Student: How can a nanobody grip a helical surface where greasy and aromatic side chains lie among charged ones? It has to cover the former without stranding the latter away from water. The target is a Lacal_2735 family protein.

Target sequence: MGNTKDIKHQKSKLLTKYKELVEQAYNLRQTDSAESDFSEYRAIKLLNKLNKLKYLDRDALKKSML

Starting nanobody: QVQLQESGGGLVQAGSSLRLACAATGSDFSRYMFGWYRQAPGKQRGMVAIITKGSGTVYADSVKGRFTISRDNAKNTVYLQMNSLKPEDTATYYCHASRLLISEEYIGLEDYWGQGTQVTVSS

Modelled complex:
Amino acid sequence: MGNTKDIKHQKSKLLTKYKELVEQAYNLRQTDSAESDFSEYRAIKLLNKLNKLKYLDRDALKKSML
Amino acid sequence: QVQLQESGGGLVQAGSSLRLACAATGSDFSRYMFGWYRQAPGKQRGMVAIITKGSGTVYADSVKGRFTISRDNAKNTVYLQMNSLKPEDTATYYCHASRLLISEEYIGLEDYWGQGTQVTVSS
Repeated sequence: MGNTKDIKHQKSKLLTKYKELVEQAYNLRQTDSAESDFSEYRAIKLLNKLNKLKYLDRDALKKSML
Repeated sequence: QVQLQESGGGLVQAGSSLRLACAATGSDFSRYMFGWYRQAPGKQRGMVAIITKGSGTVYADSVKGRFTISRDNAKNTVYLQMNSLKPEDTATYYCHASRLLISEEYIGLEDYWGQGTQVTVSS
């Protein structure tokens, strides 16, 4: 477990990758539907990881206020 | 809005087969990715199998070659065929539906979970 800055840096990198996968899924919808579908799957996986990091970030903020 | 109801669980002996079904109600079944997840007591919920809108599949290593996920868009149903069951497959099995929500102002996930069906495999 890193400190709050490490968590925020990891979130930013994953959010960037998430947005790239979402755009790839959209852009390929009509030209390569199989790769579009797998990009969507990968984006959903990253979103789940991002949601876990949001939870950890809230806990770190709460502890620093105490 | 999607509601999911799993069925087909039960108590079976090792080596047996079971077929789980996940009936989905609501619109746009064909636009969702579906998955089966499982959770044994004291363990985290883990992915078992995923099926995309176009029927591409992903499996956990522990079930590859034994389990098959499929979808029937005409019946709004997702299936998990489980062959050669082992005691370690004992868990509550959950159906999951998901799709991405995309707009310029919002990027997020729309997802739904079923209530689960119990699978118990005895030796």

Tutor: The structures and outcomes here, however believable, are all computed rather than measured. Numbering runs sequentially along each chain, not by an antibody scheme. At the start, the binder's CDR2 loop meets target D37, F38, E40 and Y41, its CDR1 touches target Y41 and I44, and its CDR3 stretches from target Y18 and V22 to I44 and L47.

Student: The first trial is V to F at position 58, in CDR2, where the valine rests on target F38 and Y41. How does it do?

Tutor: It comes out far ahead in the prediction and becomes the running best. The pose shifts, and binder F58 keeps both partners, probably giving their rings a broader surface to lie against. Binder L100 trades target Y18 for A25 and loses its backbone hydrogen bond to target E40.

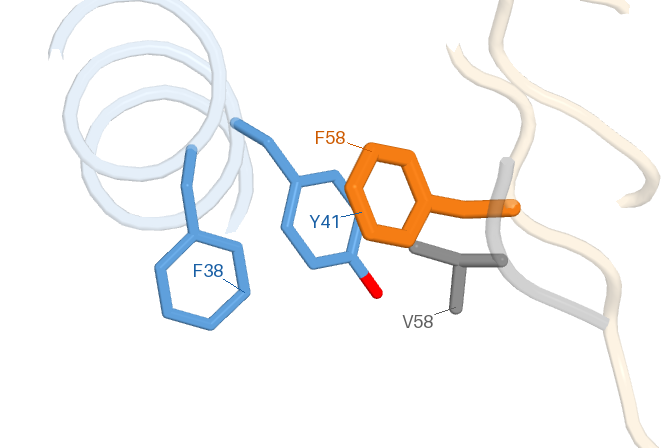
V to F at position 58 beside target F38 and Y41, with the old side chain gray, the new one orange and target residues blue. Each close-up shows one of several predicted models, with close polar atoms joined by dashes; a bond that most other predictions lack is treated as absent in the text.

Student: What about G to N at position 54, in CDR2? The glycine's backbone hydrogen-bonds to target D37.

Tutor: That is predicted to bind much worse. The asparagine also bonds to target D37, but binder M33 loses target Y41. The loop may depend on glycine's backbone freedom.

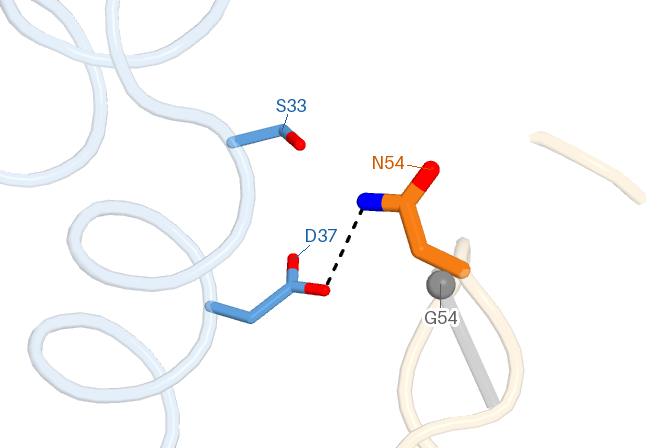
G to N at position 54, with target S33 and D37.

Student: In CDR1, binder M33 touches target E40, Y41 and I44. What does M to F at position 33 do?

Tutor: It is predicted to be severely damaging, and no reliable pose emerges. A rigid ring may not fit where a flexible chain does.

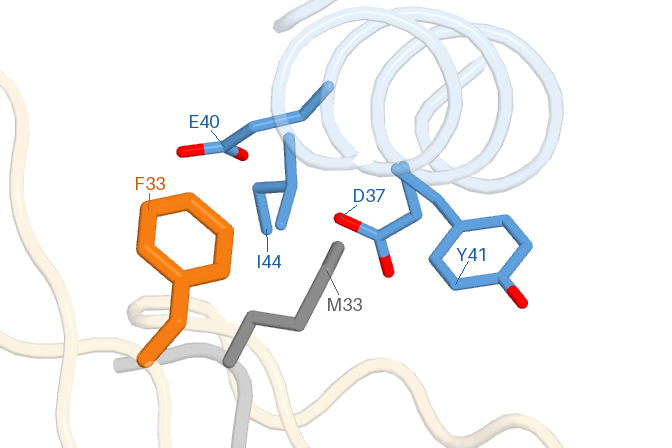
M to F at position 33, with target D37, E40, Y41 and I44.

Student: And I to V at position 107, in CDR3, where isoleucine lies against target V22 and E23?

Tutor: It falls far behind in the prediction. The complex has no dependable arrangement, so contacts cannot explain why one carbon matters so much.

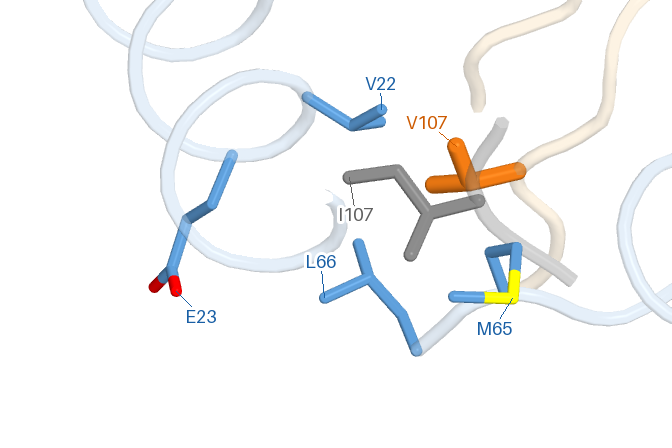
I to V at position 107, with target V22, E23, M65 and L66.

Student: Take that same isoleucine, on target V22 and E23. What about I to P at position 107?

Tutor: This too is predicted to bind far worse, with the pose uncertain. Proline restricts the backbone and might bend the loop awkwardly.

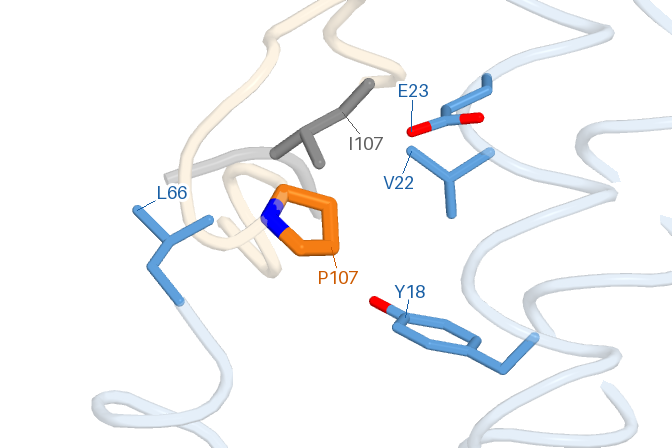
I to P at position 107, overlaid on the earlier pose, with target Y18, V22, E23 and L66.

Student: Binder L100, also in CDR3, contacts target V22, A25 and Y26. How does L to K at position 100 fare?

Tutor: The prediction puts it far behind, without a trustworthy pose. Burying a charge against that largely nonpolar patch is probably costly.

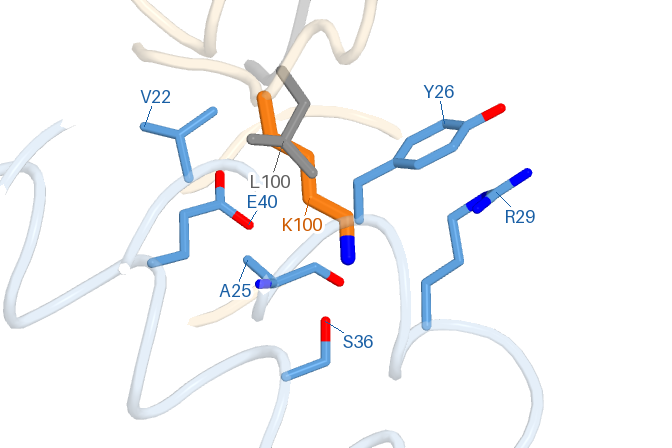
L to K at position 100, overlaid on the earlier pose, with target V22, A25, Y26, R29, S36 and E40.

Student: The next trial combines M to N at position 33, S to T at position 98 and L to P at position 109. The methionine touches target E40, Y41 and I44, and the serine, in CDR3, grazes E40 and I44. The leucine, in the same loop, covers target Y18, E40, A43 and I44, with a backbone hydrogen bond to Y18.

Tutor: Together they are predicted to bind better, and all three join the running best. In a shifted pose, binder N33 hydrogen-bonds to target E40 and still touches I44. Binder T98 rests on target I44, while binder P109 has no lasting partner. Binder K53 and G54 lose their bonds to target D37. An amide beside a carboxylate and an extra methyl beside isoleucine both make chemical sense, but no single change can take the credit.

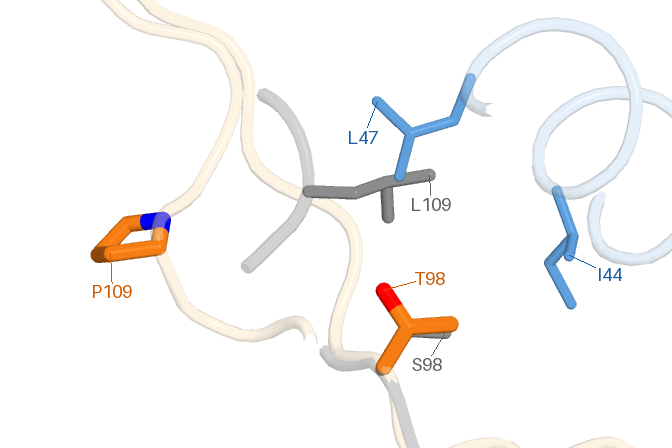
L to P at position 109 and S to T at position 98, with the old binder overlaid on the new pose, beside target I44 and L47.

Student: Now binder N33 bonds to target E40 and touches I44. What happens with N to F at position 33?

Tutor: It is predicted to do heavy damage. The ring contacts target D37, E40, Y41 and I44, but in a different pose and without the hydrogen bond. Phenylalanine has fared badly in both backgrounds, which suggests limited room.

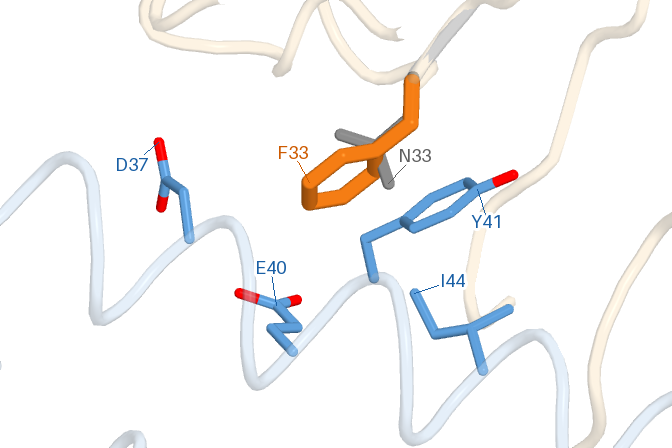
N to F at position 33, with the old binder overlaid on the new pose, beside target D37, E40, Y41 and I44.

Student: Binder F58 now spans target D37, F38 and Y41. What about going back, F to V at position 58?

Tutor: The reversal comes out far behind in the prediction. Valine reaches only target F38, the pose slides, and binder N33 leaves target E40 and I44 for Y41. The ring seems to hold the wider interface in register.

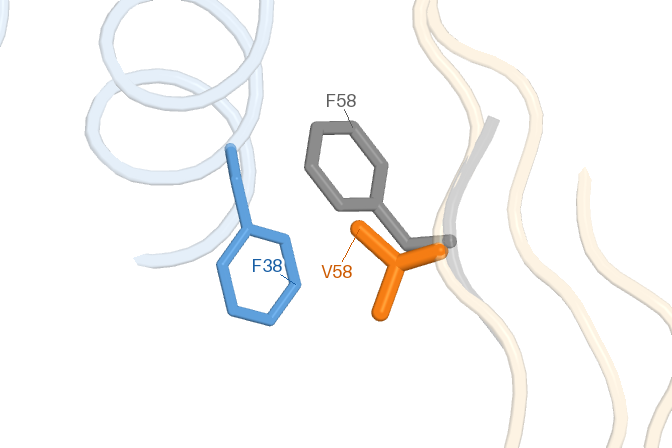
F to V at position 58, with the old binder overlaid on the new pose, beside target F38.

Student: And F to G at position 58, removing the side chain that lies on target D37, F38 and Y41?

Tutor: Predicted binding is much worse, and no convincing pose appears. Glycine presumably leaves the target's aromatic pair uncovered.

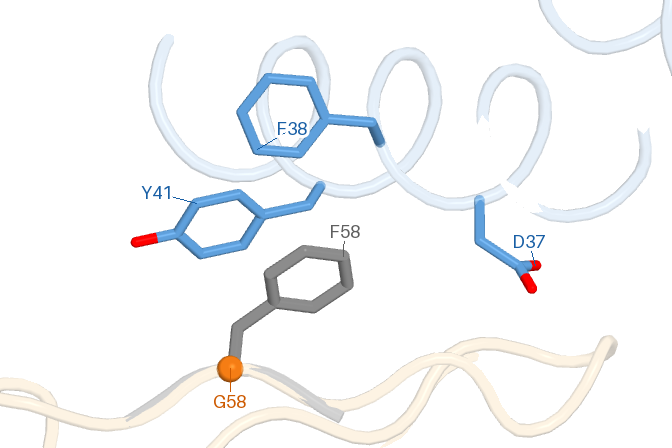
F to G at position 58, overlaid on the earlier pose, with target D37, F38 and Y41.

Student: What if a charge replaces that ring on the same three residues, F to E at position 58?

Tutor: It is predicted to be very damaging. The glutamate forms a salt bridge with target R42, but the pose moves and binder N33 again loses target E40 and I44. An ion pair apparently cannot replace the aromatic packing.

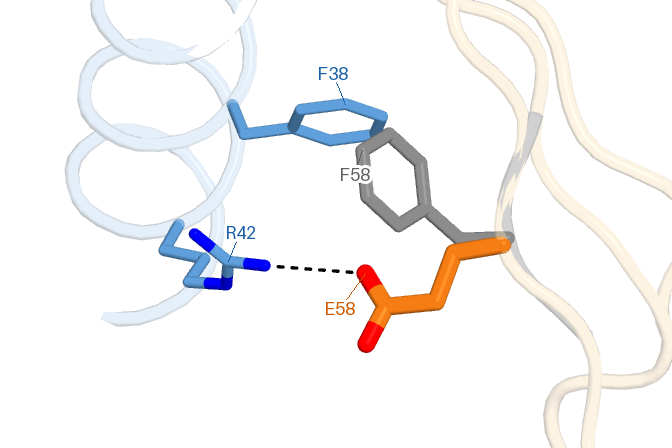
F to E at position 58, with the old binder overlaid on the new pose, beside target F38 and R42.

Student: In the running best, binder I107 leans on target Y18. What does I to A at position 107 do?

Tutor: It comes out ahead in the prediction and is carried forward. The alanine only brushes target K62, and binder I102 leaves target K19 and V22. However, binder L101 gains target M65, and binder P109 meets target R58, with a backbone hydrogen bond. Less bulk may let CDR3 settle toward the target's C-terminal end. Valine and proline were tried in an earlier pose, so this is no general rule that smaller is better.

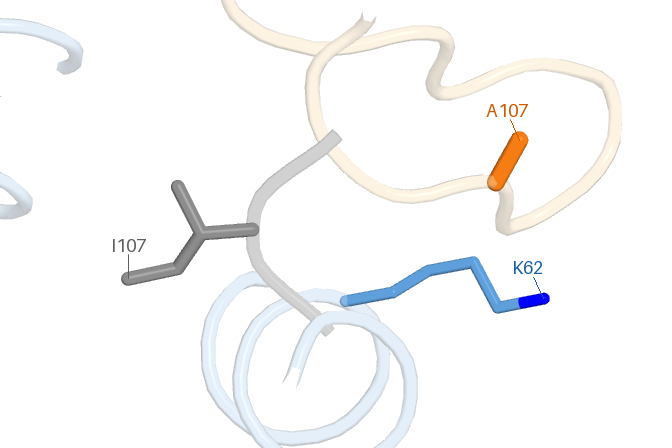
I to A at position 107, with the old binder overlaid on the new pose, beside target K62.

Student: Next come F to A at position 58, P to V at position 109 and D to S at position 111. The phenylalanine covers target D37, F38 and Y41. The proline sits on target L47, R58 and L61, its backbone bonding to R58, and the aspartate, in CDR3, makes a salt bridge with that arginine.

Tutor: The set is predicted to bind far worse, with no reliable pose. Losing the ring could be enough, judging by the other trials there, but the three effects cannot be separated.

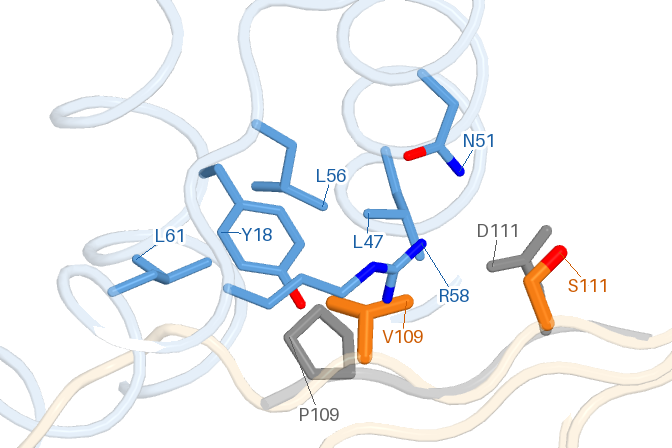
P to V at position 109 and D to S at position 111, overlaid on the earlier pose, with target Y18, L47, N51, L56, R58 and L61.

Student: Within CDR3, what about L to I at position 100, L to M at position 101 and E to N at position 105? Binder L100 touches target Y18, V22, E40 and I44, binder L101 touches target K62 and M65, and binder E105 skims target K62.

Tutor: The prediction leaves this trio far behind. Binder I100 keeps the same partners, M101 only grazes target Y18 and V22, and binder N105 holds nothing steadily. Binder P109 loses target R58 and L61. The loop's hold on the C-terminal end seems to slip, though which change is responsible is unclear.

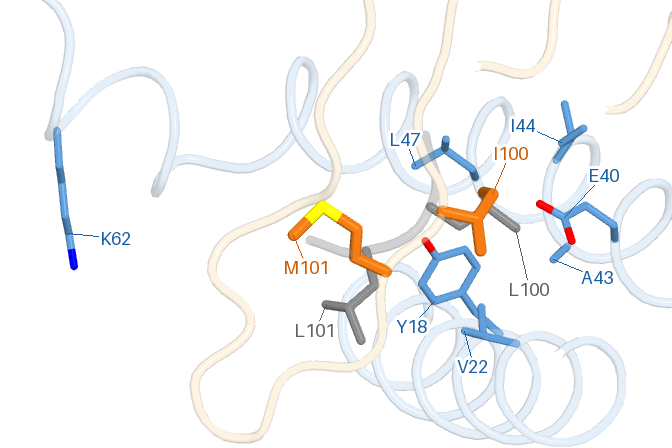
L to I at position 100 and L to M at position 101, with target Y18, V22, E40, A43, I44, L47 and K62.

Student: Back in CDR2, binder G56 hardly reaches target D37. How does G to N at position 56 do?

Tutor: It is predicted to bind much worse. Asparagine gains a hydrogen bond to target D37, but binder F58 loses that residue, binder T52 loses target E40, and binder L101 loses target M65. The added side chain may displace its neighbours.

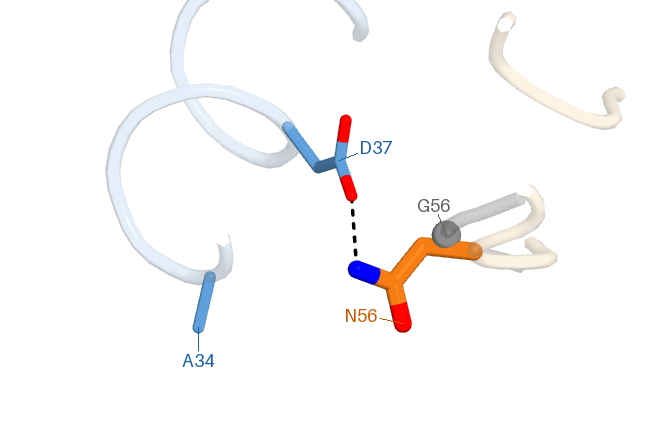
G to N at position 56, with target A34 and D37.

Student: And N to H at position 33, where asparagine bonds to target E40 and touches I44?

Tutor: It lands far behind in the prediction. Histidine makes only glancing contact with those two, the pose shifts, and the hydrogen bond from binder framework Y37 to target N48 disappears. Even a polar ring seems to fit poorly here.

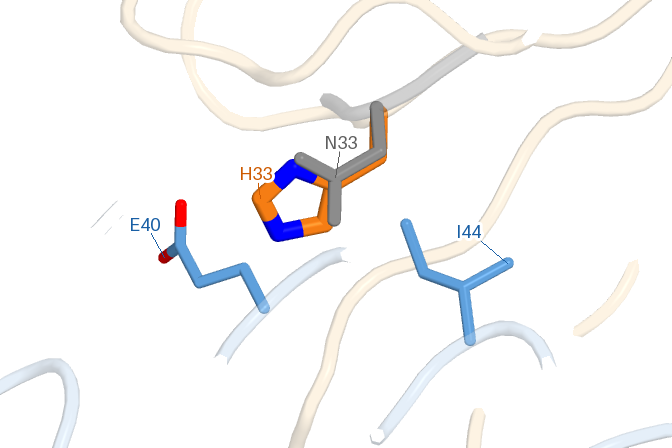
N to H at position 33, with target E40 and I44.

Student: Binder G54 now just brushes target D37. What about G to Y at position 54?

Tutor: The change is predicted to be strongly damaging. Tyrosine reaches target R29 and D37, but binder T52 stops packing on D37, binder L101 loses target M65, and binder P109 loses its bond to target R58. As with asparagine, giving up glycine may distort the loop.

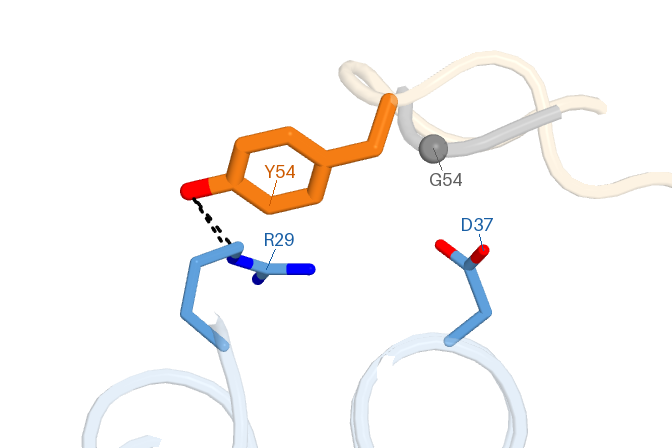
G to Y at position 54, with target R29 and D37.

Student: What does G to E at position 56 do, where the glycine grazes target D37?

Tutor: It is predicted to bind far worse. Glutamate presses on target D37, while binder F58 loses D37, T52 loses target E40, and binder M47 loses target Y41. Like charges may repel, but neutral asparagine causes similar losses, so crowding or backbone strain is the likelier shared cause.

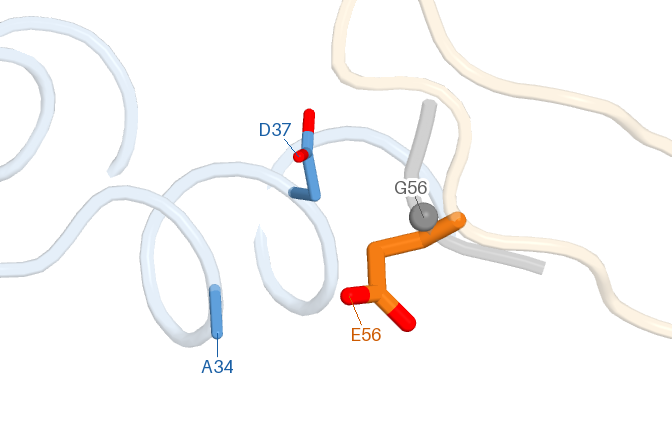
G to E at position 56, with target A34 and D37.

Student: Which design is best overall?

Tutor: The one carrying N33, F58, T98, A107 and P109. It is predicted to bind far better than the starting nanobody, though confidence in its interface is only moderate.

Final sequence: QVQLQESGGGLVQAGSSLRLACAATGSDFSRYNFGWYRQAPGKQRGMVAIITKGSGTFYADSVKGRFTISRDNAKNTVYLQMNSLKPEDTATYYCHATRLLISEEYAGPEDYWGQGTQVTVSS

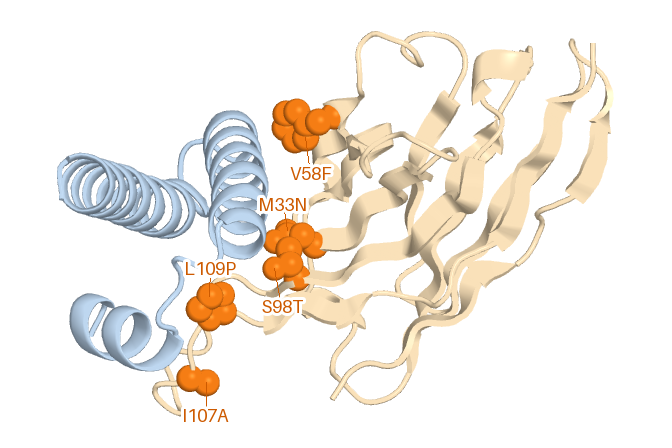
The whole final complex, with the target pale blue, the binder pale orange and side chains that differ from the start as orange spheres.

Student: So what does this target want from a binder?

Tutor: The predictions most clearly favor an aromatic ring at binder position 58, against target F38 and Y41. They favor a compact hydrogen-bonding side chain at binder position 33, facing target E40, and glycines at binder positions 54 and 56. Binder T52 and K53 supply polar partners for target D37 and E40, while binder I50, T98 and L100 cover target I44, with the leucine also reaching Y18 and V22.

In the final pose, they favor alanine at binder position 107, with binder L101 on target M65, P109 on target L47, R58 and L61, and binder D111 paired with target R58. Those last contacts are less certain, since their residues change only in combinations.

The things to avoid are rings at binder position 33, small or acidic side chains at 58, lysine at 100, and side chains at 54 or 56. In these predictions, a new hydrogen bond or salt bridge does not pay when it disturbs the packing around it.